# Replacements in a nanobody against a DUF2020 protein

The target is a DUF2020 domain-containing protein from *Corynebacterium*.

Target sequence: MAQSAEVNDWSDCPYIGPGWLEETNGQRLTKQGIDTRFPTPACVFWSYQDDPQATVIVRDMPTVDDARAAVDWAAPIDATEPASFDGWEGGRGVVNEHAVYAVQKDTHAVLVWSNQQQTVKSEQIAHEAIANLGL

Starting nanobody, numbered sequentially along the chain: QVQLQESGGGLVQPGGSLRLSCAASGFTSSILWMRWYRQAPGEEREFVAFITASSGSTNYADSVKGRFTISRDNGKNTLYLQMNSLKPEDTAVYFCVATSKGLVQSWGQGTQVTVSS

Predicted complex (target, then binder):
Amino acid sequence: MAQSAEVNDWSDCPYIGPGWLEETNGQRLTKQGIDTRFPTPACVFWSYQDDPQATVIVRDMPTVDDARAAVDWAAPIDATEPASFDGWEGGRGVVNEHAVYAVQKDTHAVLVWSNQQQTVKSEQIAHEAIANLGL
Amino acid sequence: QVQLQESGGGLVQPGGSLRLSCAASGFTSSILWMRWYRQAPGEEREFVAFITASSGSTNYADSVKGRFTISRDNGKNTLYLQMNSLKPEDTAVYFCVATSKGLVQSWGQGTQVTVSS
Repeated sequence: MAQSAEVNDWSDCPYIGPGWLEETNGQRLTKQGIDTRFPTPACVFWSYQDDPQATVIVRDMPTVDDARAAVDWAAPIDATEPASFDGWEGGRGVVNEHAVYAVQKDTHAVLVWSNQQQTVKSEQIAHEAIANLGL
Repeated sequence: QVQLQESGGGLVQPGGSLRLSCAASGFTSSILWMRWYRQAPGEEREFVAFITASSGSTNYADSVKGRFTISRDNGKNTLYLQMNSLKPEDTAVYFCVATSKGLVQSWGQGTQVTVSS
């Protein structure tokens, strides 16, 4: 099963508002797209550079262990610090020059990358996705 | 929970048109987005069209772009699929699917579309 986002449709993200993202991430939103291969579309957002300003993946995995594996894939324990939020647990840190915030609750995993060198924005984006999806 | 019921399927000649409906009931305010899928005999389910509940943004499988239109009447809690220029390869059972807050999916029973001369 693919775990990276690959845009296959240039539509708006259904759970992150474009205005909210632009204001929160502090970067102009020039285009966005989604990956519809999964029940919850992944969302990718750009500013002017080729590297996306943010990428959001939301998964409902077959098992709790599978959700943990997705979080560990995005935020390797040896390269990140613990993260927790409202019953969600996982990791955060800068990995491969991207700020990752990756958390799970039960079988749900929320993985966010941003193009900053600190995870404040990726955390805010994860919280917004969780809230808007009712997780 | 959300309940979905499709209608509007039938037999049509190539080049013809059909309009499918999907009536939603229950906690419809929790719906985040809706989709049409289709499944031909012996095949896996195939994505057809997607619409968001809030903005009405849409997207389509390449095989149906320009021929099919997804739309939604929020006041009537009804999802539509207008299918024009139908081809024999469009023959399938068409399913309406809603994803709601909590990532709960609700599926309709399906409606048969048969395109044949």

All structures and binding outcomes described here are computed predictions, not experimental measurements.

## W33Y and V104I

The first mutant combines W33Y in the nanobody's CDR1 with V104I in CDR3. W33 rests against target residues P14, Y15, T40, P41 and L133, while V104 makes no consistent contact.

Computed binding goes down sharply, leaving no reliable bound arrangement. Losing the broad tryptophan ring is the likelier cause, although the two replacements are not separated.

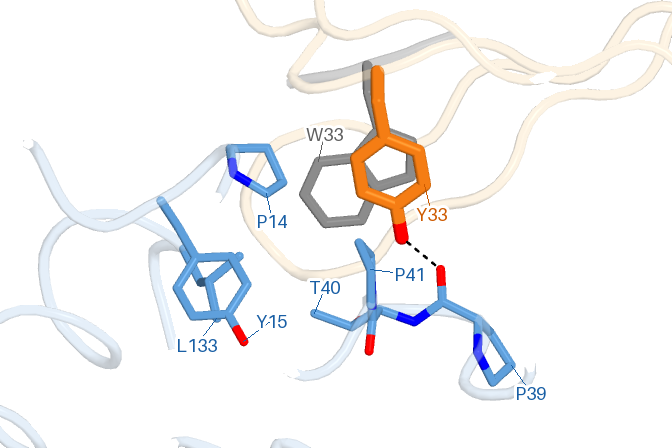
W33Y is shown near target P14, Y15, T40, P41 and L133, with the old side chain gray, the new one orange and target residues blue. Each close-up shows one of several predicted models, with close polar atoms joined by dashes; the description keeps to bonds found in a majority of the models.

## L32V and F50V

In the starting design, L32 in CDR1 touches L133 on a target helix, and F50 in CDR2 lies against the target's loop prolines P14 and P41. Both become valine.

This mutant ranks far worse and cannot be placed on the target with confidence. Valine remains hydrophobic but may be too short at either position.

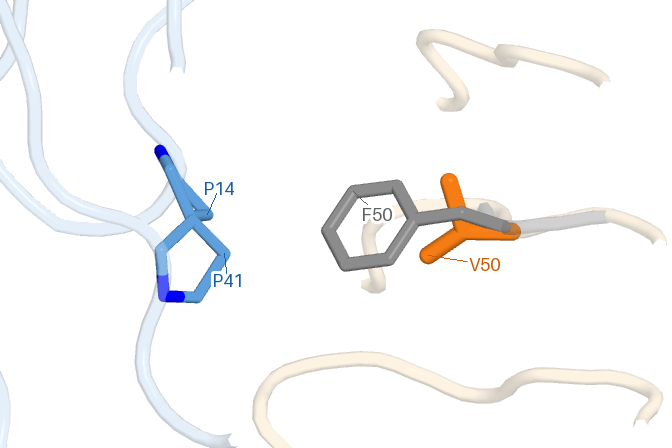
F50V is overlaid on the earlier pose beside target P14 and P41.

## N59D and G102D

Aspartate replaces both N59 in CDR2, which touches target D9, and G102 in CDR3, whose backbone hydrogen-bonds to that of target L133.

The modelled interaction gets much weaker, and its geometry is uncertain. D59 may repel the acidic D9, while a side chain at 102 could disturb the backbone pairing.

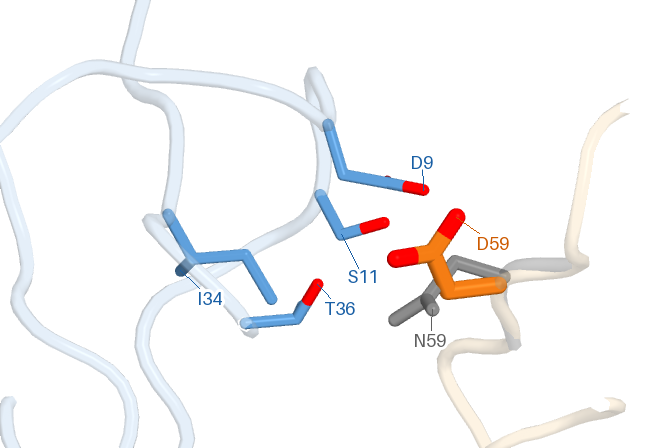
N59D is overlaid on the earlier pose near target D9, S11, I34 and T36.

## W33N and G102D

G102D now accompanies W33N, altering both the glycine bonded to target L133 and the ring that spans target P14, P41 and their neighbours.

The pair ranks far below the starting design, with no dependable pose. Small, polar asparagine probably cannot cover this largely nonpolar patch, though G102D may also contribute.

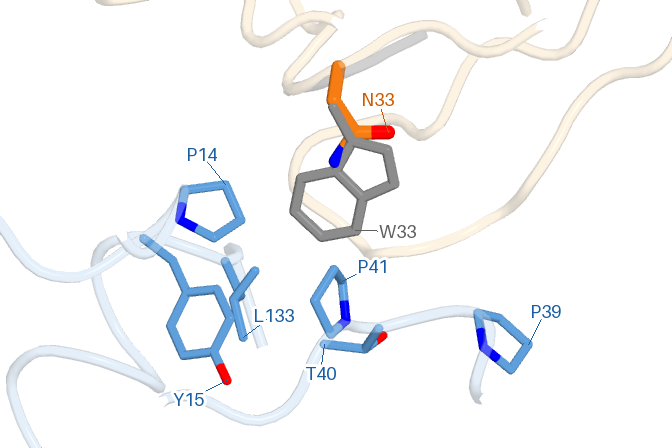
W33N is overlaid on the earlier pose among target P14, Y15, T40, P41 and L133.

## N59R and L103F

Arginine replaces N59 beside target D9, and phenylalanine replaces L103, a CDR3 residue touching target L135.

Computed binding falls steeply, and no convincing complex emerges. Arginine could in principle pair with D9, but either larger side chain may be hard to accommodate.

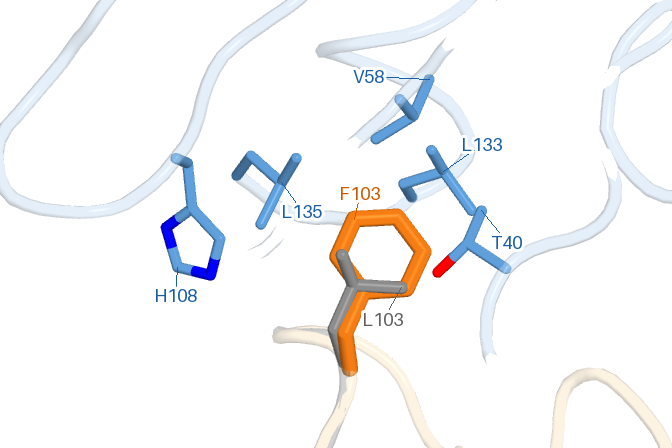
L103F is overlaid on the earlier pose near target H108, L133 and L135.

## N59V

Still in the starting design, valine alone replaces the polar N59 that touches target D9.

The mutant ranks better and becomes the best design so far. V59 keeps the D9 contact and adds target T36, although the nanobody's F50 loses target P14. A compact nonpolar side chain may suit the methyl group of T36 and cost less to remove from water.

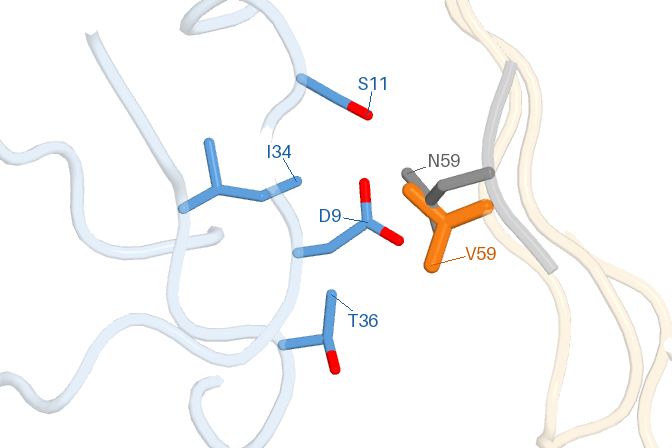
N59V appears beside target D9, S11, I34 and T36.

## M34E

With V59 carried forward, glutamate replaces M34, a CDR1 residue without a stable target contact.

The ranking is essentially unchanged, so methionine stays. E34 does not engage the target either, which probably explains the indifference.

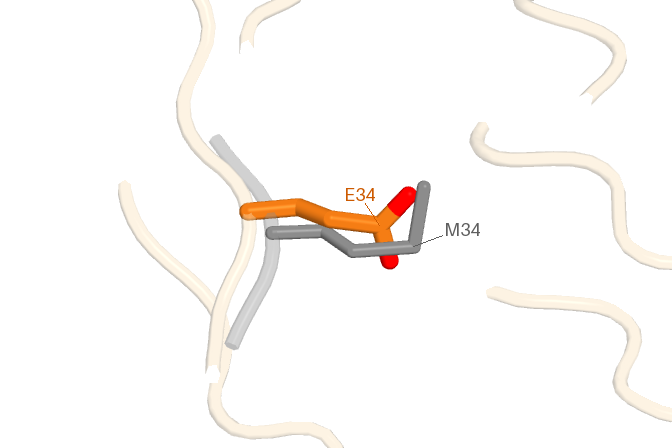
M34E is shown with no target residue close enough to draw.

## W33F

Phenylalanine replaces the nanobody's W33, whose double ring covers target P14, Y15, T40, P41 and L133.

The modelled interaction gets weaker. F33 retains only the two prolines, although the nanobody's L103 picks up target L133. This single replacement suggests that aromatic character is not enough, and that tryptophan's reach matters.

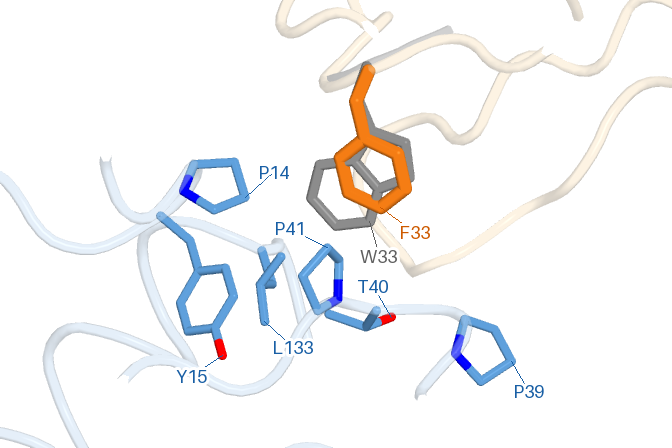
W33F is shown among target P14, Y15, T40, P41 and L133.

## F50V

F50V is next made alone in the best design so far, where F50 leans on target P41.

Computed binding drops heavily, and the nanobody has no well-defined placement. The replacement is therefore damaging without L32V, plausibly because valine cannot offer proline a flat aromatic face.

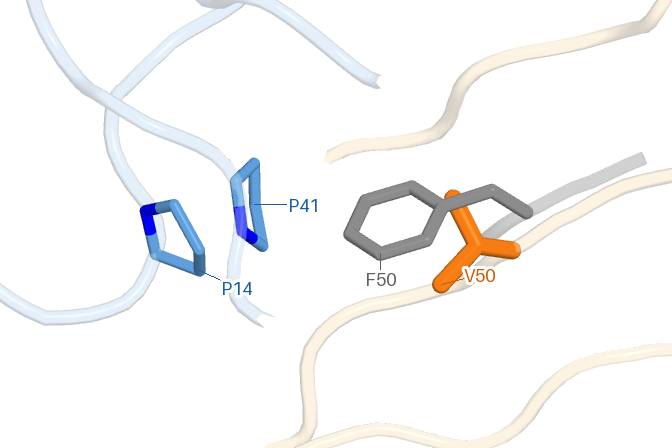
F50V appears next to target P14 and P41.

## L103Y

The nanobody's L103, now touching target H108 and L135, becomes tyrosine.

This mutant ranks far worse and yields no trustworthy pose. A rigid ring may crowd a site that fits leucine, a reading consistent with the earlier pair containing L103F.

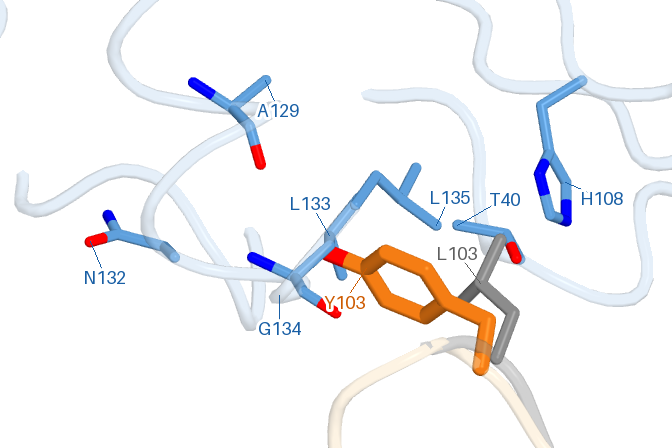
L103Y is overlaid on the earlier pose near target T40, H108, L133 and L135.

## T52V

T52 in CDR2 sits against target P14. Valine preserves its branched shape while exchanging a hydroxyl for a methyl group.

Computed binding goes up, and V52 joins V59 in the best design so far. V52 still meets P14, while the nanobody's F50 regains that proline and its L103 gains target L133. A wholly nonpolar side chain probably suits the proline ring better.

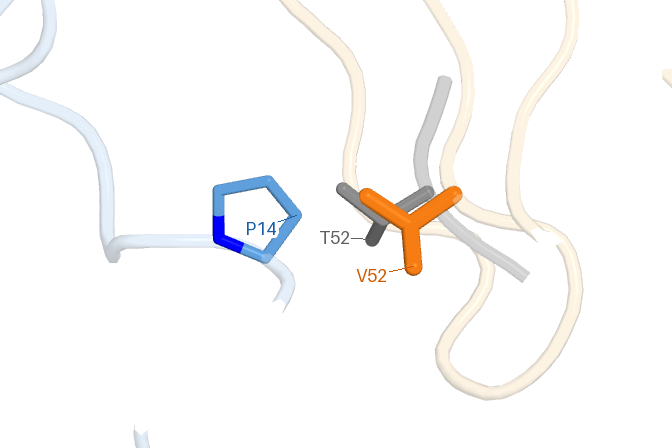
T52V is shown beside target P14.

## V59N

The nanobody's V59, which at this stage touches only target D9, reverts to asparagine.

The reversion ranks worse, so valine stays. N59 touches target D9 and S11, and the nanobody's K101 reaches target L133. However, its R35 loses contact with target P39 and a hydrogen bond to the backbone of target F38. Valine is thus preferred in two backgrounds, perhaps partly through how it seats neighbouring residues.

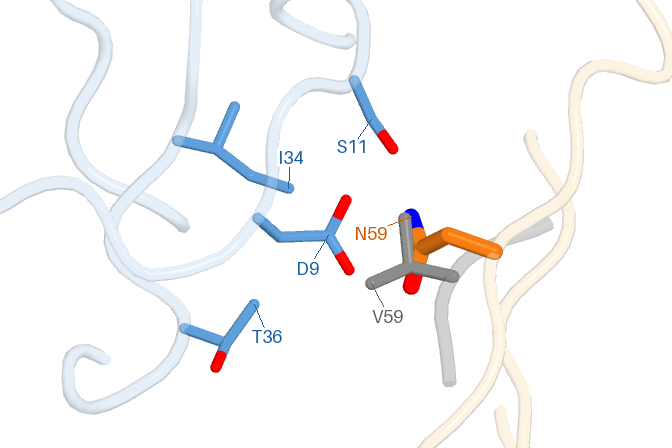
V59N appears near target D9, S11, I34 and T36.

## R35H and F50Y

Histidine replaces R35 in CDR1, which hydrogen-bonds to the target backbone at T36, F38 and P39 and also lies against P39. Tyrosine replaces F50 beside target P41.

The modelled interaction gets stronger, and both replacements are kept. H35 only grazes P39, Y50 contacts target I34 as well as P41, and the nanobody's W33 loses P41. Added packing on the strand residue I34 may outweigh the lost hydrogen bonds, or burying arginine may have been costly. Neither replacement can be credited alone.

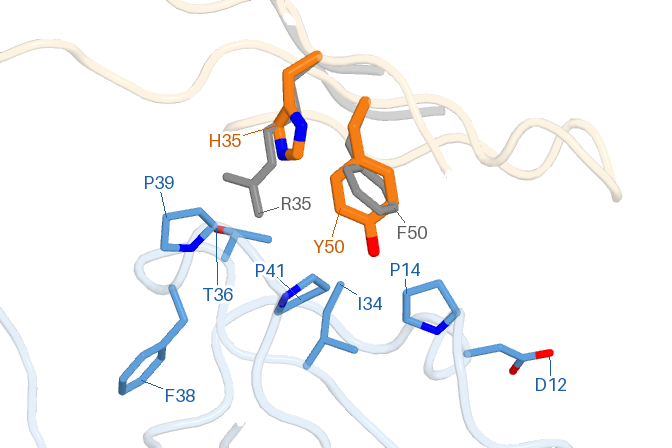
R35H and F50Y are shown with target I34, T36, F38, P39 and P41.

## W33R and V59Y

Arginine replaces W33, which now covers target P14, Y15, T40 and L133. Tyrosine replaces V59, which touches target D9 and I34.

The result ranks far worse, without a credible bound structure. A charge on the nonpolar patch, excess bulk at 59, or both could be responsible.

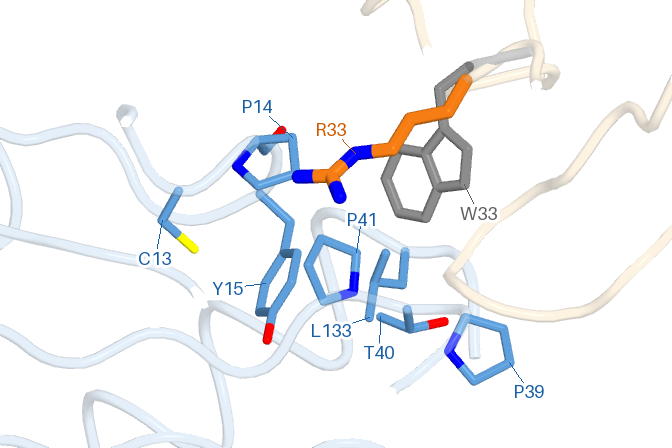
W33R is overlaid on the earlier pose among target P14, Y15, T40 and L133.

## V52S

Serine replaces the nanobody's V52, which by now only brushes target P14.

Computed binding goes down by a wide margin. S52 still skims P14, but nanobody residues W33, F47 and Y50 lose target Y15, T36 and I34, respectively. Meanwhile, W33 gains target P41, K101 gains target L133, and the backbone of T58 hydrogen-bonds to target S11.

So light a contact at 52 does not explain so large a loss. The interface may shift as a whole, and valine's advantage over both threonine and serine suggests a preference for nonpolar character.

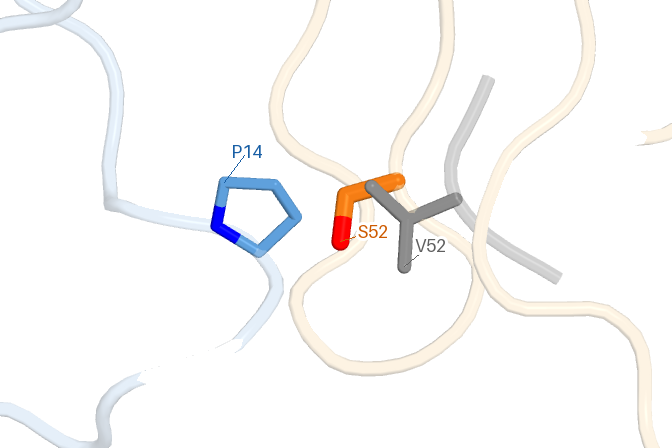
V52S is shown next to target P14.

## R35H, F50Y, T52V and N59V together

The best design overall carries these four replacements. It ranks far better than the start and has a confidently predicted interface.

Final sequence: QVQLQESGGGLVQPGGSLRLSCAASGFTSSILWMHWYRQAPGEEREFVAYIVASSGSTVYADSVKGRFTISRDNGKNTLYLQMNSLKPEDTAVYFCVATSKGLVQSWGQGTQVTVSS

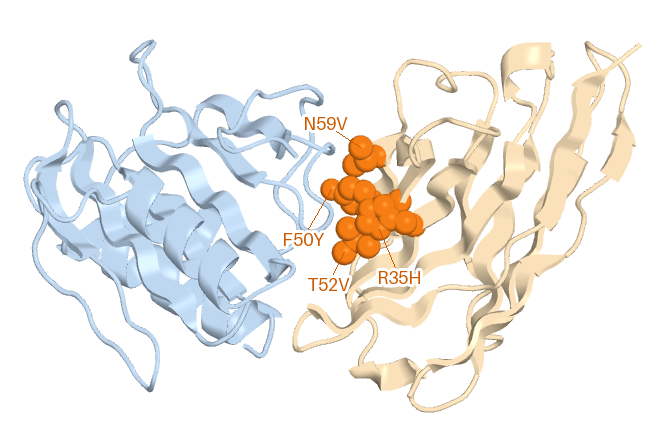
The final complex shows the target in pale blue, the nanobody in pale orange and the side chains that differ from the start as orange spheres.

The predictions favor a binder with a broad tryptophan at 33 across target P14, Y15, T40 and L133, and an aromatic ring at 50 against target P41, best as tyrosine paired with H35. They favor compact, nonpolar valines at 52, near target P14, and at 59, beside target D9 and I34.

At the target's C-terminal end, the preferred model keeps G102 for its backbone hydrogen bond to L133, L32 against that same residue, and L103 against L133 and L135. In the framework, F47 touches target T36 and K65 forms a salt bridge with target D9, though neither is tested by replacement.

The predictions argue against smaller side chains at 33, valine at 50, hydroxyl groups at 52 and tyrosine at 103. Charged or bulky residues at 59, aspartate at 102 and phenylalanine at 103 also look unfavorable, but that evidence comes only from paired replacements.